Side-chain swaps in a nanobody modelled against CutA

The target was the divalent-cation tolerance protein CutA from Kordiimonadales.

Target sequence: MQDEDIVQIYMTTDSEDVAIHIATTLVNERLIACANLTSGTRSIYRWDGAIRLDREITIIMKTVKSSAEAAVARANELHTYEVPCIVTLDVTGGHAEYLKWVREQTVPVAVGS

Starting nanobody, numbered sequentially along the chain: QVQLVESGGGLVQAGGSLRLSCAASGSTYRIHVMGWYRQAPGKQRELVAVINRYGDTIYADSVEGRSTISSDNAKNTVYLQLSSLKPEDTAVYYCNAGGRRYSPGEDGRAYWGQGTQVTVSS

Here is the predicted structure of the unmutated complex.
């Protein structure tokens, strides 16, 4: 994976206000290029022997590989969960001008300083 | 701590109906989801129905169309209405309550009632 490659960061929260705050902060700090927020997520999982059913906000962010670790760490600092769902996904391709725009909107991490 | 007390079990004829109740007490502000499970003799405990604080529900295939889970949030009580009962529905029915995983404090803990027996005769 090259440092200029694009990654998607998938995250969930239980509060739209927290989601907006995290997204806005990371865009302003140039750790991500953009965030898409979707309400109405149904979360289903097993915990402590029982099925849980909850509602969350899904946040999908785009950044470069070189910034992904810093973006995840910053999102975690602002998150209200003790162990939040924040995962990265490789972007294997896409619209060339869109991907170029993502690279332009993020603060590059110095390679090999 | 949360305590759960089930009621409403009993003996009922096939084709009949029964309403189970589960009242929660204690630190009920931690409860985000409640549900019903059942265990027949010699079988594993299985899901029956779940309801969350938003009113979203899940039903097991075996009871879909024959059951309704509902809640009275003012009383911290969840209900399971069972209809068109079959002998296969005979089991001990357990209430379950829990919070959200990864929330602060004890919010992830699950709580169980002691169970109420439902027996469906043919």
């Amino acid at each position: 994976m090259q440092d200029e490659d694009i990654v998607q960061i998938y995250m969930t929260t239980d509060s739209e206000d927290v989601a907006i705050h995290i997204a806005t902060t990371l865009v302003n700090e140039r750790l991500i290029a953009c965030a898409n927020l979707t309400s109405g997520t149904r979360s289903i999982y097993r915990w402590d022997g029982a099925i849980r059913l909850d509602r969350e906000i899904t946040i999908i962010m785009k950044t470069v590989k070189s910034s992904a670790e810093a973006a995840v760490a910053r999102a975690n600092e602002l998150h209200t969960y003790e162990v939040p769902c924040i995962v990265t996904l490789d972007v294997t391709g896409g619209h060339a001008e869109y991907l170029k725009w993502v690279r332009e909107q993020t603060v590059p991490v110095a390679v090999g300083s | 701590q949360v305590q759960l007390v089930e009621s409403g079990g009993g003996l009922v004829q096939a084709g009949g109906s029964l309403r189970l109740s589960c009242a929660a007490s204690g630190s009920t502000y931690r409860i985000h989801v409640m549900g019903w499970y059942r265990q027949a003799p010699g079988k594993q405990r299985e899901l029956v129905a779940v309801i969350n604080r938003y009113g979203d529900t899940i039903y097991a295939d075996s009871v879909e169309g024959r059951s309704t889970i509902s809640s009275d949030n003012a009383k911290n009580t969840v209900y399971l209405q069972l209809s068109s009962l079959k002998p296969e529905d005979t089991a001990v029915y357990y209430c379950n309550a829990g919070g959200r995983r990864y929330s602060p404090g004890e919010d992830g803990r699950a709580y169980w009632g002691q169970g109420t027996q439902v027996t469906v005769s043919s």

Every structure here, and every gain, loss or lack of change, was estimated by computation rather than measured.

The first variant, G108S, ranked about level with the starting design, which remained the running best. Gly108, in the binder's CDR3 loop, hydrogen-bonded through its backbone to target Trp47 and Arg52, and serine did the same. Backbone bonds need no particular side chain, and this small one added no contact.

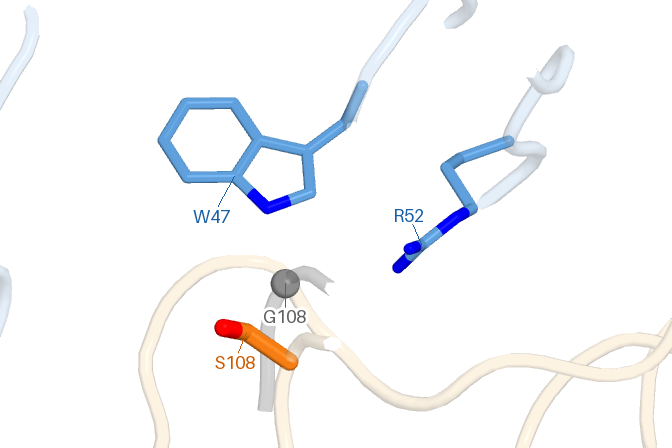
G108S beside target Trp47 and Arg52, with the old side chain gray, the new one orange and target residues blue. Each close-up shows one of several predicted models, with close polar atoms joined by dashes; the description keeps to bonds found in a majority of the models.

Y54P, in CDR2, was computed to be neutral and was not kept. Proline lay against target Arg55 just as tyrosine had, suggesting that this contact did not require an aromatic ring.

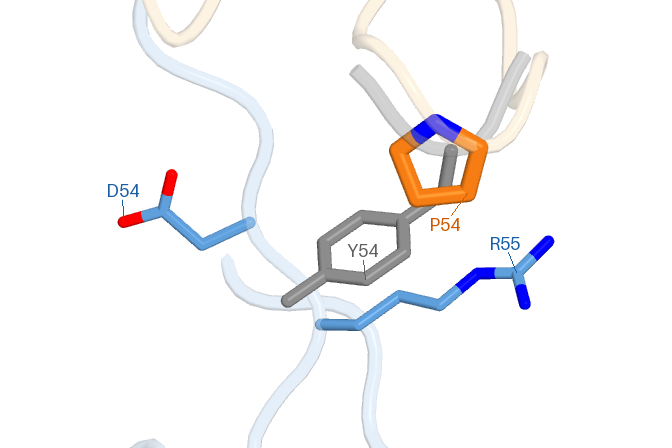
Y54P with target Asp54 and Arg55.

With R100K in CDR3, the modelled interaction was essentially unchanged, and arginine stayed. Lysine preserved the salt bridge to target Asp14 but gave up the bridge and packing with target Asp54. Binder Arg101 meanwhile paired with target Glu56, and binder Pro104 settled against target Glu82, perhaps offsetting the loss.

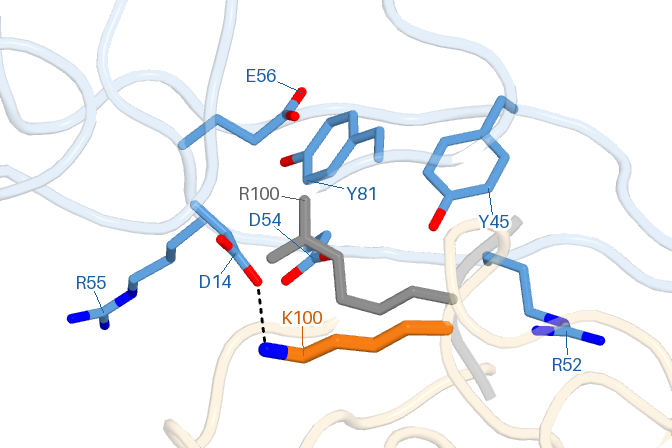
R100K with target residues including Asp14, Asp54 and Glu56.

A110S, also in CDR3, ranked higher and became the running best. Like alanine, serine rested on target Asp48 and bonded to it through the backbone, while binder Arg100 lost its packing on target Asp54. A small hydroxyl plausibly suited this polar spot, but the contacts did not explain the gain.

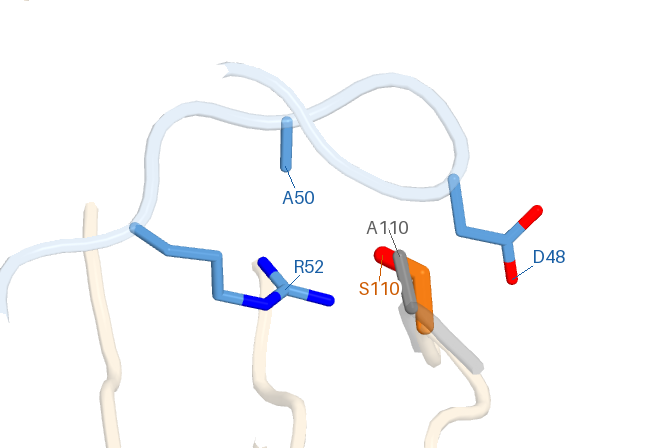
A110S with target Asp48, Ala50 and Arg52.

The CDR3 pair Y102R+P104R was predicted to bind more tightly and was carried forward. Tyr102 had packed on target Tyr81. Arg102 kept that contact and added packing and a hydrogen bond with target Tyr45, a salt bridge to Glu56, and backbone bonds with Tyr81 and Glu82. Pro104 had only grazed target Glu82, whereas Arg104 packed on Tyr81 and Glu82 and hydrogen-bonded to Asn76, His79, Thr80 and Tyr81. Arginine's reach and hydrogen-bond donors seemed to suit these carbonyls and acids, though neither swap could be credited alone.

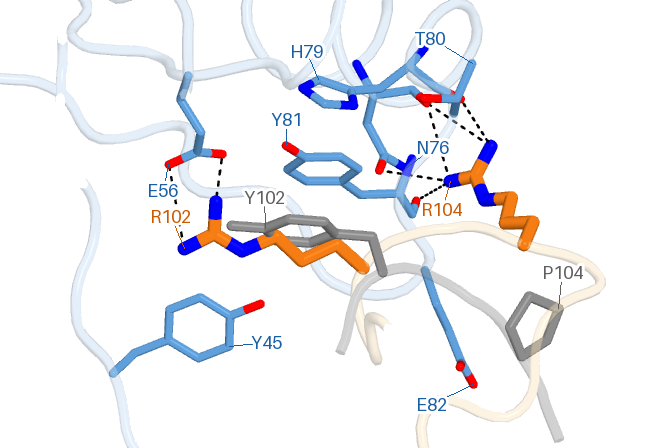
Y102R+P104R with target Tyr45, Glu56, Asn76 and His79 through Glu82.

N52L+R104E was computed to be strongly unfavorable and was discarded. No reliable bound arrangement emerged, so any explanation rested on the old contacts. Binder Asn52, in CDR2, had packed on target Leu53 and hydrogen-bonded to its backbone, a bond that a leucine side chain cannot make. Glutamate at 104 would also have brought negative charge toward target Glu82 and the carbonyls that arginine had bound.

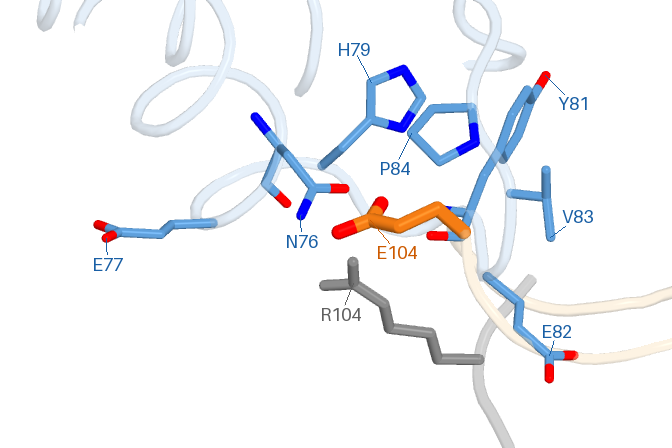
R104E, laid onto the earlier design's pose, with target residues including Asn76, His79, Tyr81 and Glu82.

N52D+R104F ranked lower and was dropped. Binder Asp52 still touched target Leu53 but lost the bond to its backbone, and Phe104 found no stable partner. Binder Val50 gained packing on Leu53 as binder Asp56 lost it, and the bridge from binder Arg100 to target Asp14 disappeared. Both swaps removed side-chain hydrogen-bond donors, a possible cause of the decline.

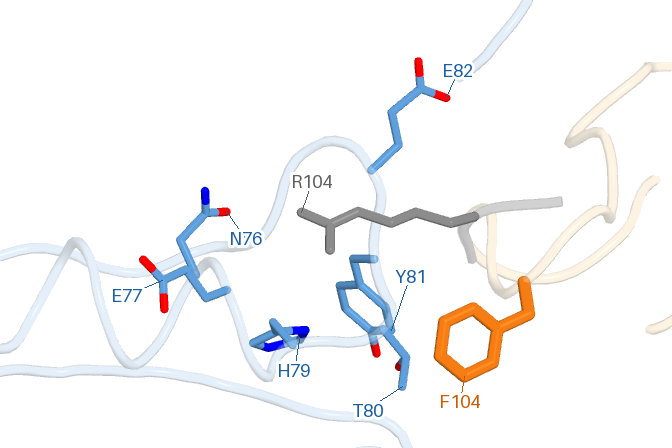
R104F with target Asn76, Glu77 and His79 through Glu82.

With R101N in CDR3, the modelled interaction grew stronger, giving a new running best. Arg101 had leaned on target Trp47, while the shorter asparagine lay against Tyr81. Binder Arg100, Arg102 and Ser103 gained backbone-mediated bonds with target Arg55, Val83 and Trp47, respectively, although binder Arg104 let go of target Asn76 and His79. The benefit probably came from the loop reseating as a whole.

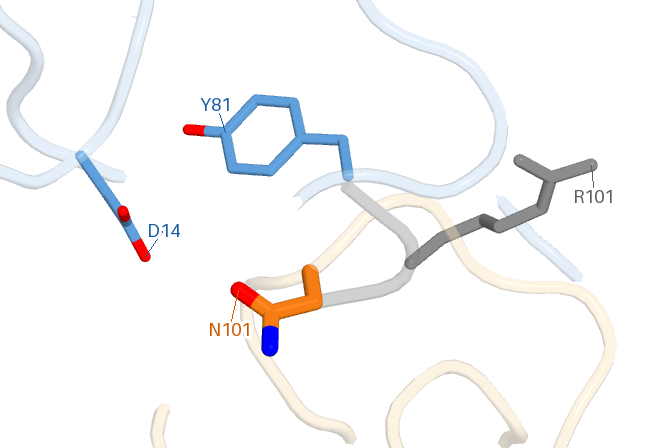
R101N, with the old binder laid onto the new pose, near target Asp14 and Tyr81.

R102Y+R104P+S110A was predicted to bind far more weakly and was set aside, its placement on the target uncertain. Binder Arg102 had packed among target Tyr45, Trp47, Tyr81 and Val83 and paired with Glu56. Binder Arg104 had formed a salt bridge with target Glu82, and the hydroxyl of binder Ser110 had bonded to target Arg52 and the Asp48 backbone. These reversions left the starting sequence with only Asn101 changed, so that residue's benefit apparently depended on the earlier swaps.

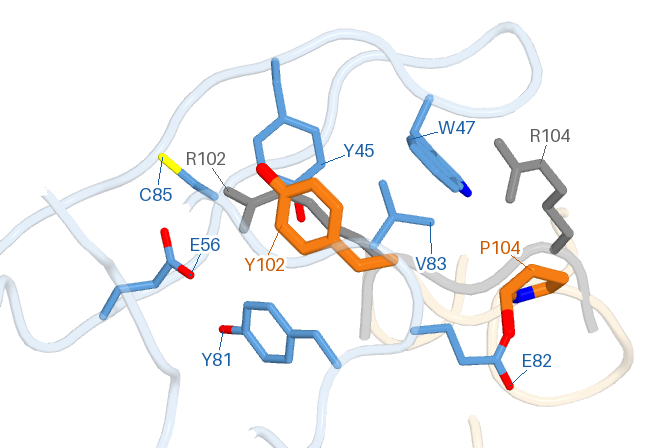
R102Y+R104P with target residues including Tyr45, Trp47, Glu56 and Glu82.

R102L+S110R ranked much lower, gave no trustworthy complex and was not adopted. Leucine could not have reproduced the salt bridge from binder Arg102 to target Glu56. Arginine at 110 may have been too bulky for serine's place beside target Asp48, and would have put positive charge near target Arg52.

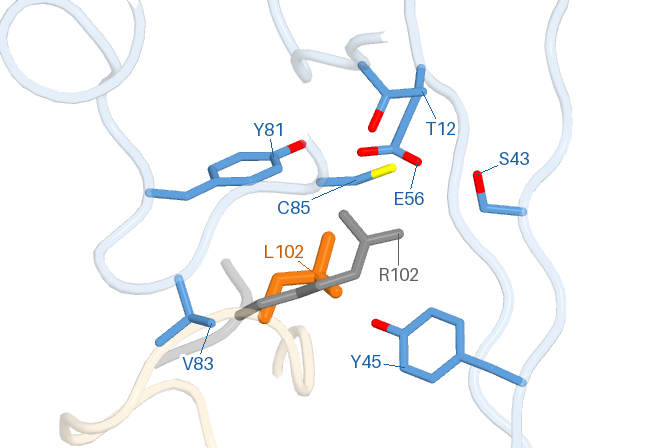
R102L with target residues including Tyr45, Glu56, Tyr81 and Val83.

H32R+S103M+D107E was computed to be favorable and became the running best. In CDR1, His32 had hydrogen-bonded to target Asp54. Arg32 formed salt bridges with both Asp14 and Asp54, taking over from binder Arg100. In CDR3, Met103 kept the backbone bond to target Trp47 and traded serine's hydrogen bond with Glu82 for packing on Tyr81 and Glu82. Position 107 had no lasting contact before or after. Binder Asn101 also gained bonds to target Asp14 and Tyr45, while binder Gly99 lost its bond to target Arg52. Charge pairing and added packing were both plausible contributors.

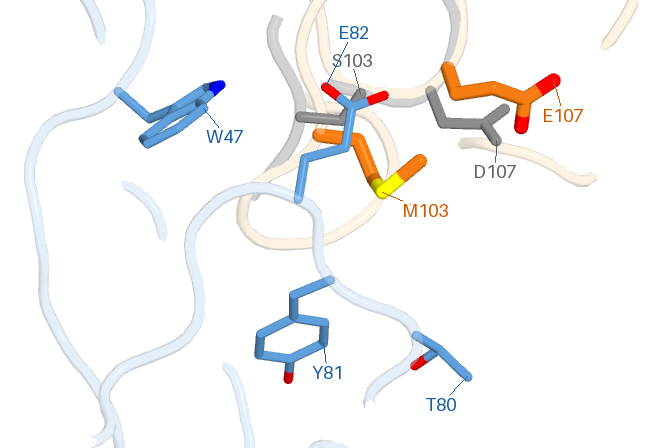
S103M+D107E with target Trp47, Thr80, Tyr81 and Glu82.

With R32H+I58E+R102Y, the modelled interaction became far weaker, and the running best stood. The binder could not be placed with confidence. The swaps removed the Arg32 side chain that bridged target Asp14 and Asp54, altered the residue lying among the target's aromatic rings, and put a charge in CDR2 where Ile58 had covered target Ile44 and Leu53. Histidine and tyrosine had both served in earlier designs, making glutamate on that hydrophobic patch the likeliest cause.

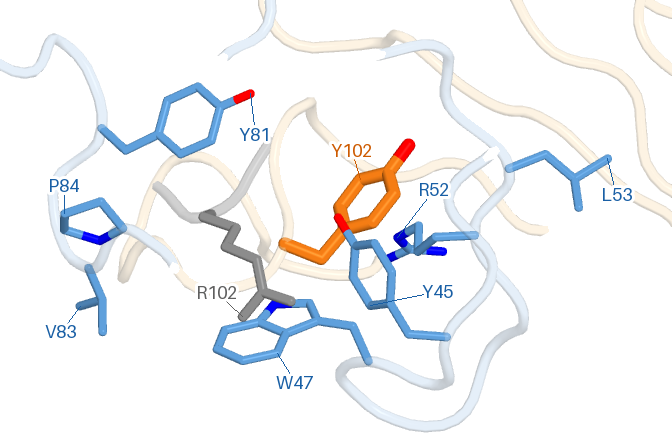
R102Y with target residues including Tyr45, Trp47, Tyr81 and Val83.

R32I+Y54H+S110N ranked far lower and was rejected. Binder Ile32 only brushed target Asp54, without salt bridges, while binder His54 still packed on target Arg55. Asn110 hydrogen-bonded to target Trp47, Asp48 and Arg52 but lacked serine's packing on Asp48, and binder Met103 lost its bond to Trp47. Removing the positive charge beside the target's aspartates may have mattered most, though it was not tested alone.

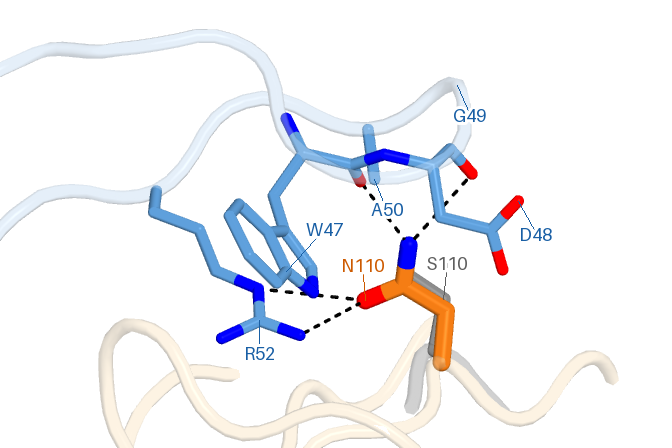
S110N with target Trp47 through Ala50 and Arg52.

R102Y by itself made little computed difference, so arginine was retained. Tyrosine reproduced the packing on target Tyr45, Trp47, Tyr81 and Val83 and the backbone bonds with Glu82 and Val83. In this background, where Arg102 no longer paired with target Glu56, shape seemed to count for more than charge. The result also pointed to the accompanying swaps as the trouble in R32H+I58E+R102Y.

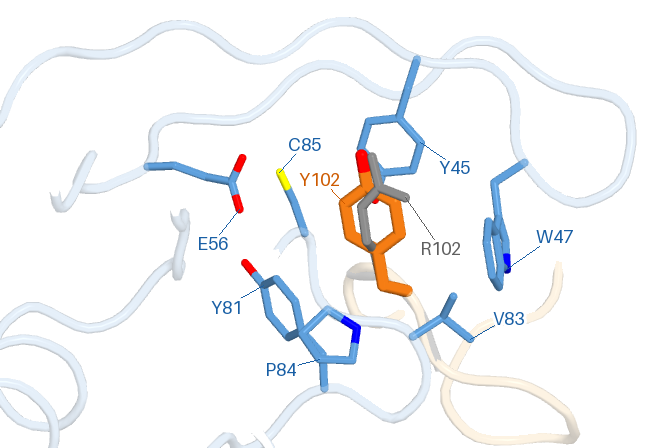
R102Y with target residues including Tyr45, Trp47, Glu56, Tyr81 and Val83.

G98E+R102T+S110M, all in CDR3, was predicted to bind much more weakly and went no further. No dependable pose was found. Binder Gly98 had sat just within reach of target Arg52, perhaps without room for glutamate. Threonine was probably too short to span the target's aromatic cluster, and methionine lacked the hydroxyl with which Ser110 had bound target Asp48 and Arg52.

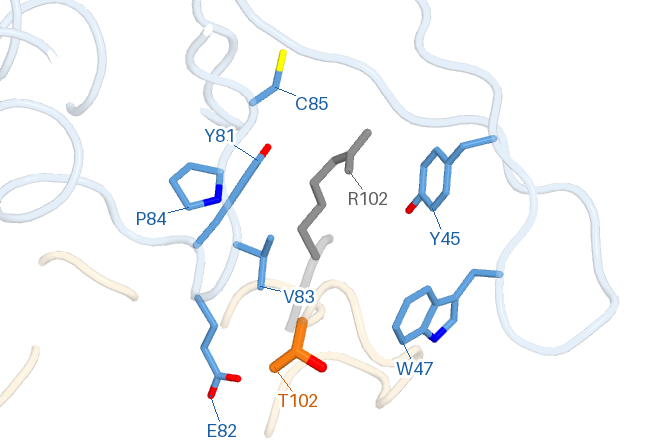
R102T with target residues including Tyr45, Trp47, Tyr81 and Val83.

D56S+N96L+R100E was computed to be highly unfavorable and was left behind. In CDR2, Asp56 had formed salt bridges with target Arg42 and Arg55, whereas serine kept only the packing on Leu53. In CDR3, Leu96 packed on target Ala50, which asparagine had hardly reached, but binder Tyr37 lost that contact. Position 100 stayed marginal to the interface, and binder Arg102 lost its backbone bond with target Val83. The missing salt bridges offered the simplest explanation.

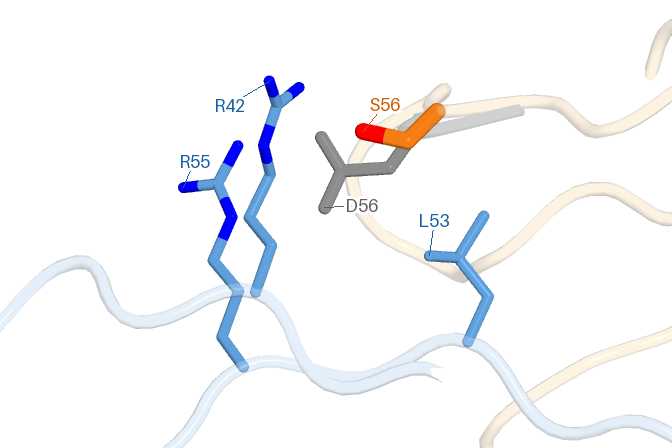
D56S with target Arg42, Leu53 and Arg55.

D56N+R102W ranked much lower and did not replace the running best. Binder Asn56, similar to aspartate in size but uncharged, kept its contact with target Leu53 and lost those with Arg42 and Arg55. Trp102 packed on the target's aromatic rings but no longer engaged Val83, and binder Asn101 lost its bond to target Asp14. Both variants that neutralized position 56 thus fared poorly, suggesting that its charge mattered, although each carried other swaps.

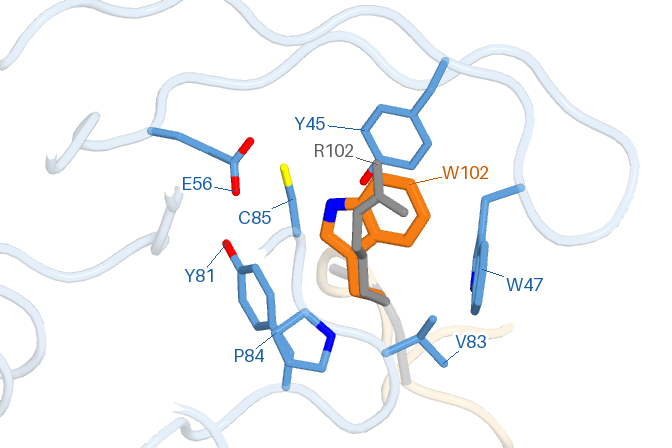
R102W with target residues including Tyr45, Trp47, Tyr81 and Val83.

The best design overall carried H32R+R101N+Y102R+S103M+P104R+D107E+A110S. It ranked far higher than the start, and its interface was predicted with confidence.

Final nanobody sequence: QVQLVESGGGLVQAGGSLRLSCAASGSTYRIRVMGWYRQAPGKQRELVAVINRYGDTIYADSVEGRSTISSDNAKNTVYLQLSSLKPEDTAVYYCNAGGRNRMRGEEGRSYWGQGTQVTVSS

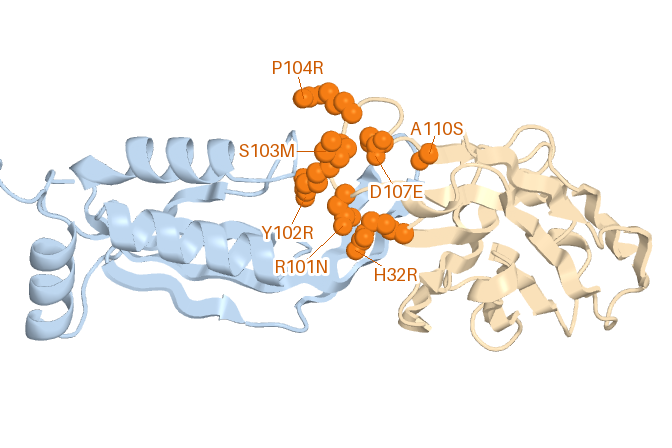
The final complex, with the target pale blue, the binder pale orange and the side chains that differ from the start as orange spheres.

The predictions favored a binder that matched the target's charges and followed its exposed backbone. That meant arginine at binder position 32 facing target Asp14 and Asp54, and aspartate at 56 facing target Arg42 and Arg55. Hydrophobic Val50 and Ile58 of the binder covered target Leu53, with Ile58 also reaching Ile44. Binder Asn52 and framework Tyr37 hydrogen-bonded to the target backbone at Leu53 and Ile51.

In CDR3, the favored set combined a compact polar residue at 101, arginine or tyrosine at 102 among target Tyr45, Trp47, Tyr81 and Val83, methionine at 103 against Tyr81 and Glu82, and arginine at 104 beside Glu82. Small, polar serine at 110 suited target Asp48 and Arg52. Binder positions 54, 100 and 108 each tolerated the single swap tried there.

The predictions argued against neutralizing binder Asp56, placing a charge at 58, removing the hydrogen-bond donors at 52 and 104, or enlarging Ser110. These cautions came from variants with several swaps, so they applied more firmly to the combinations than to any one residue.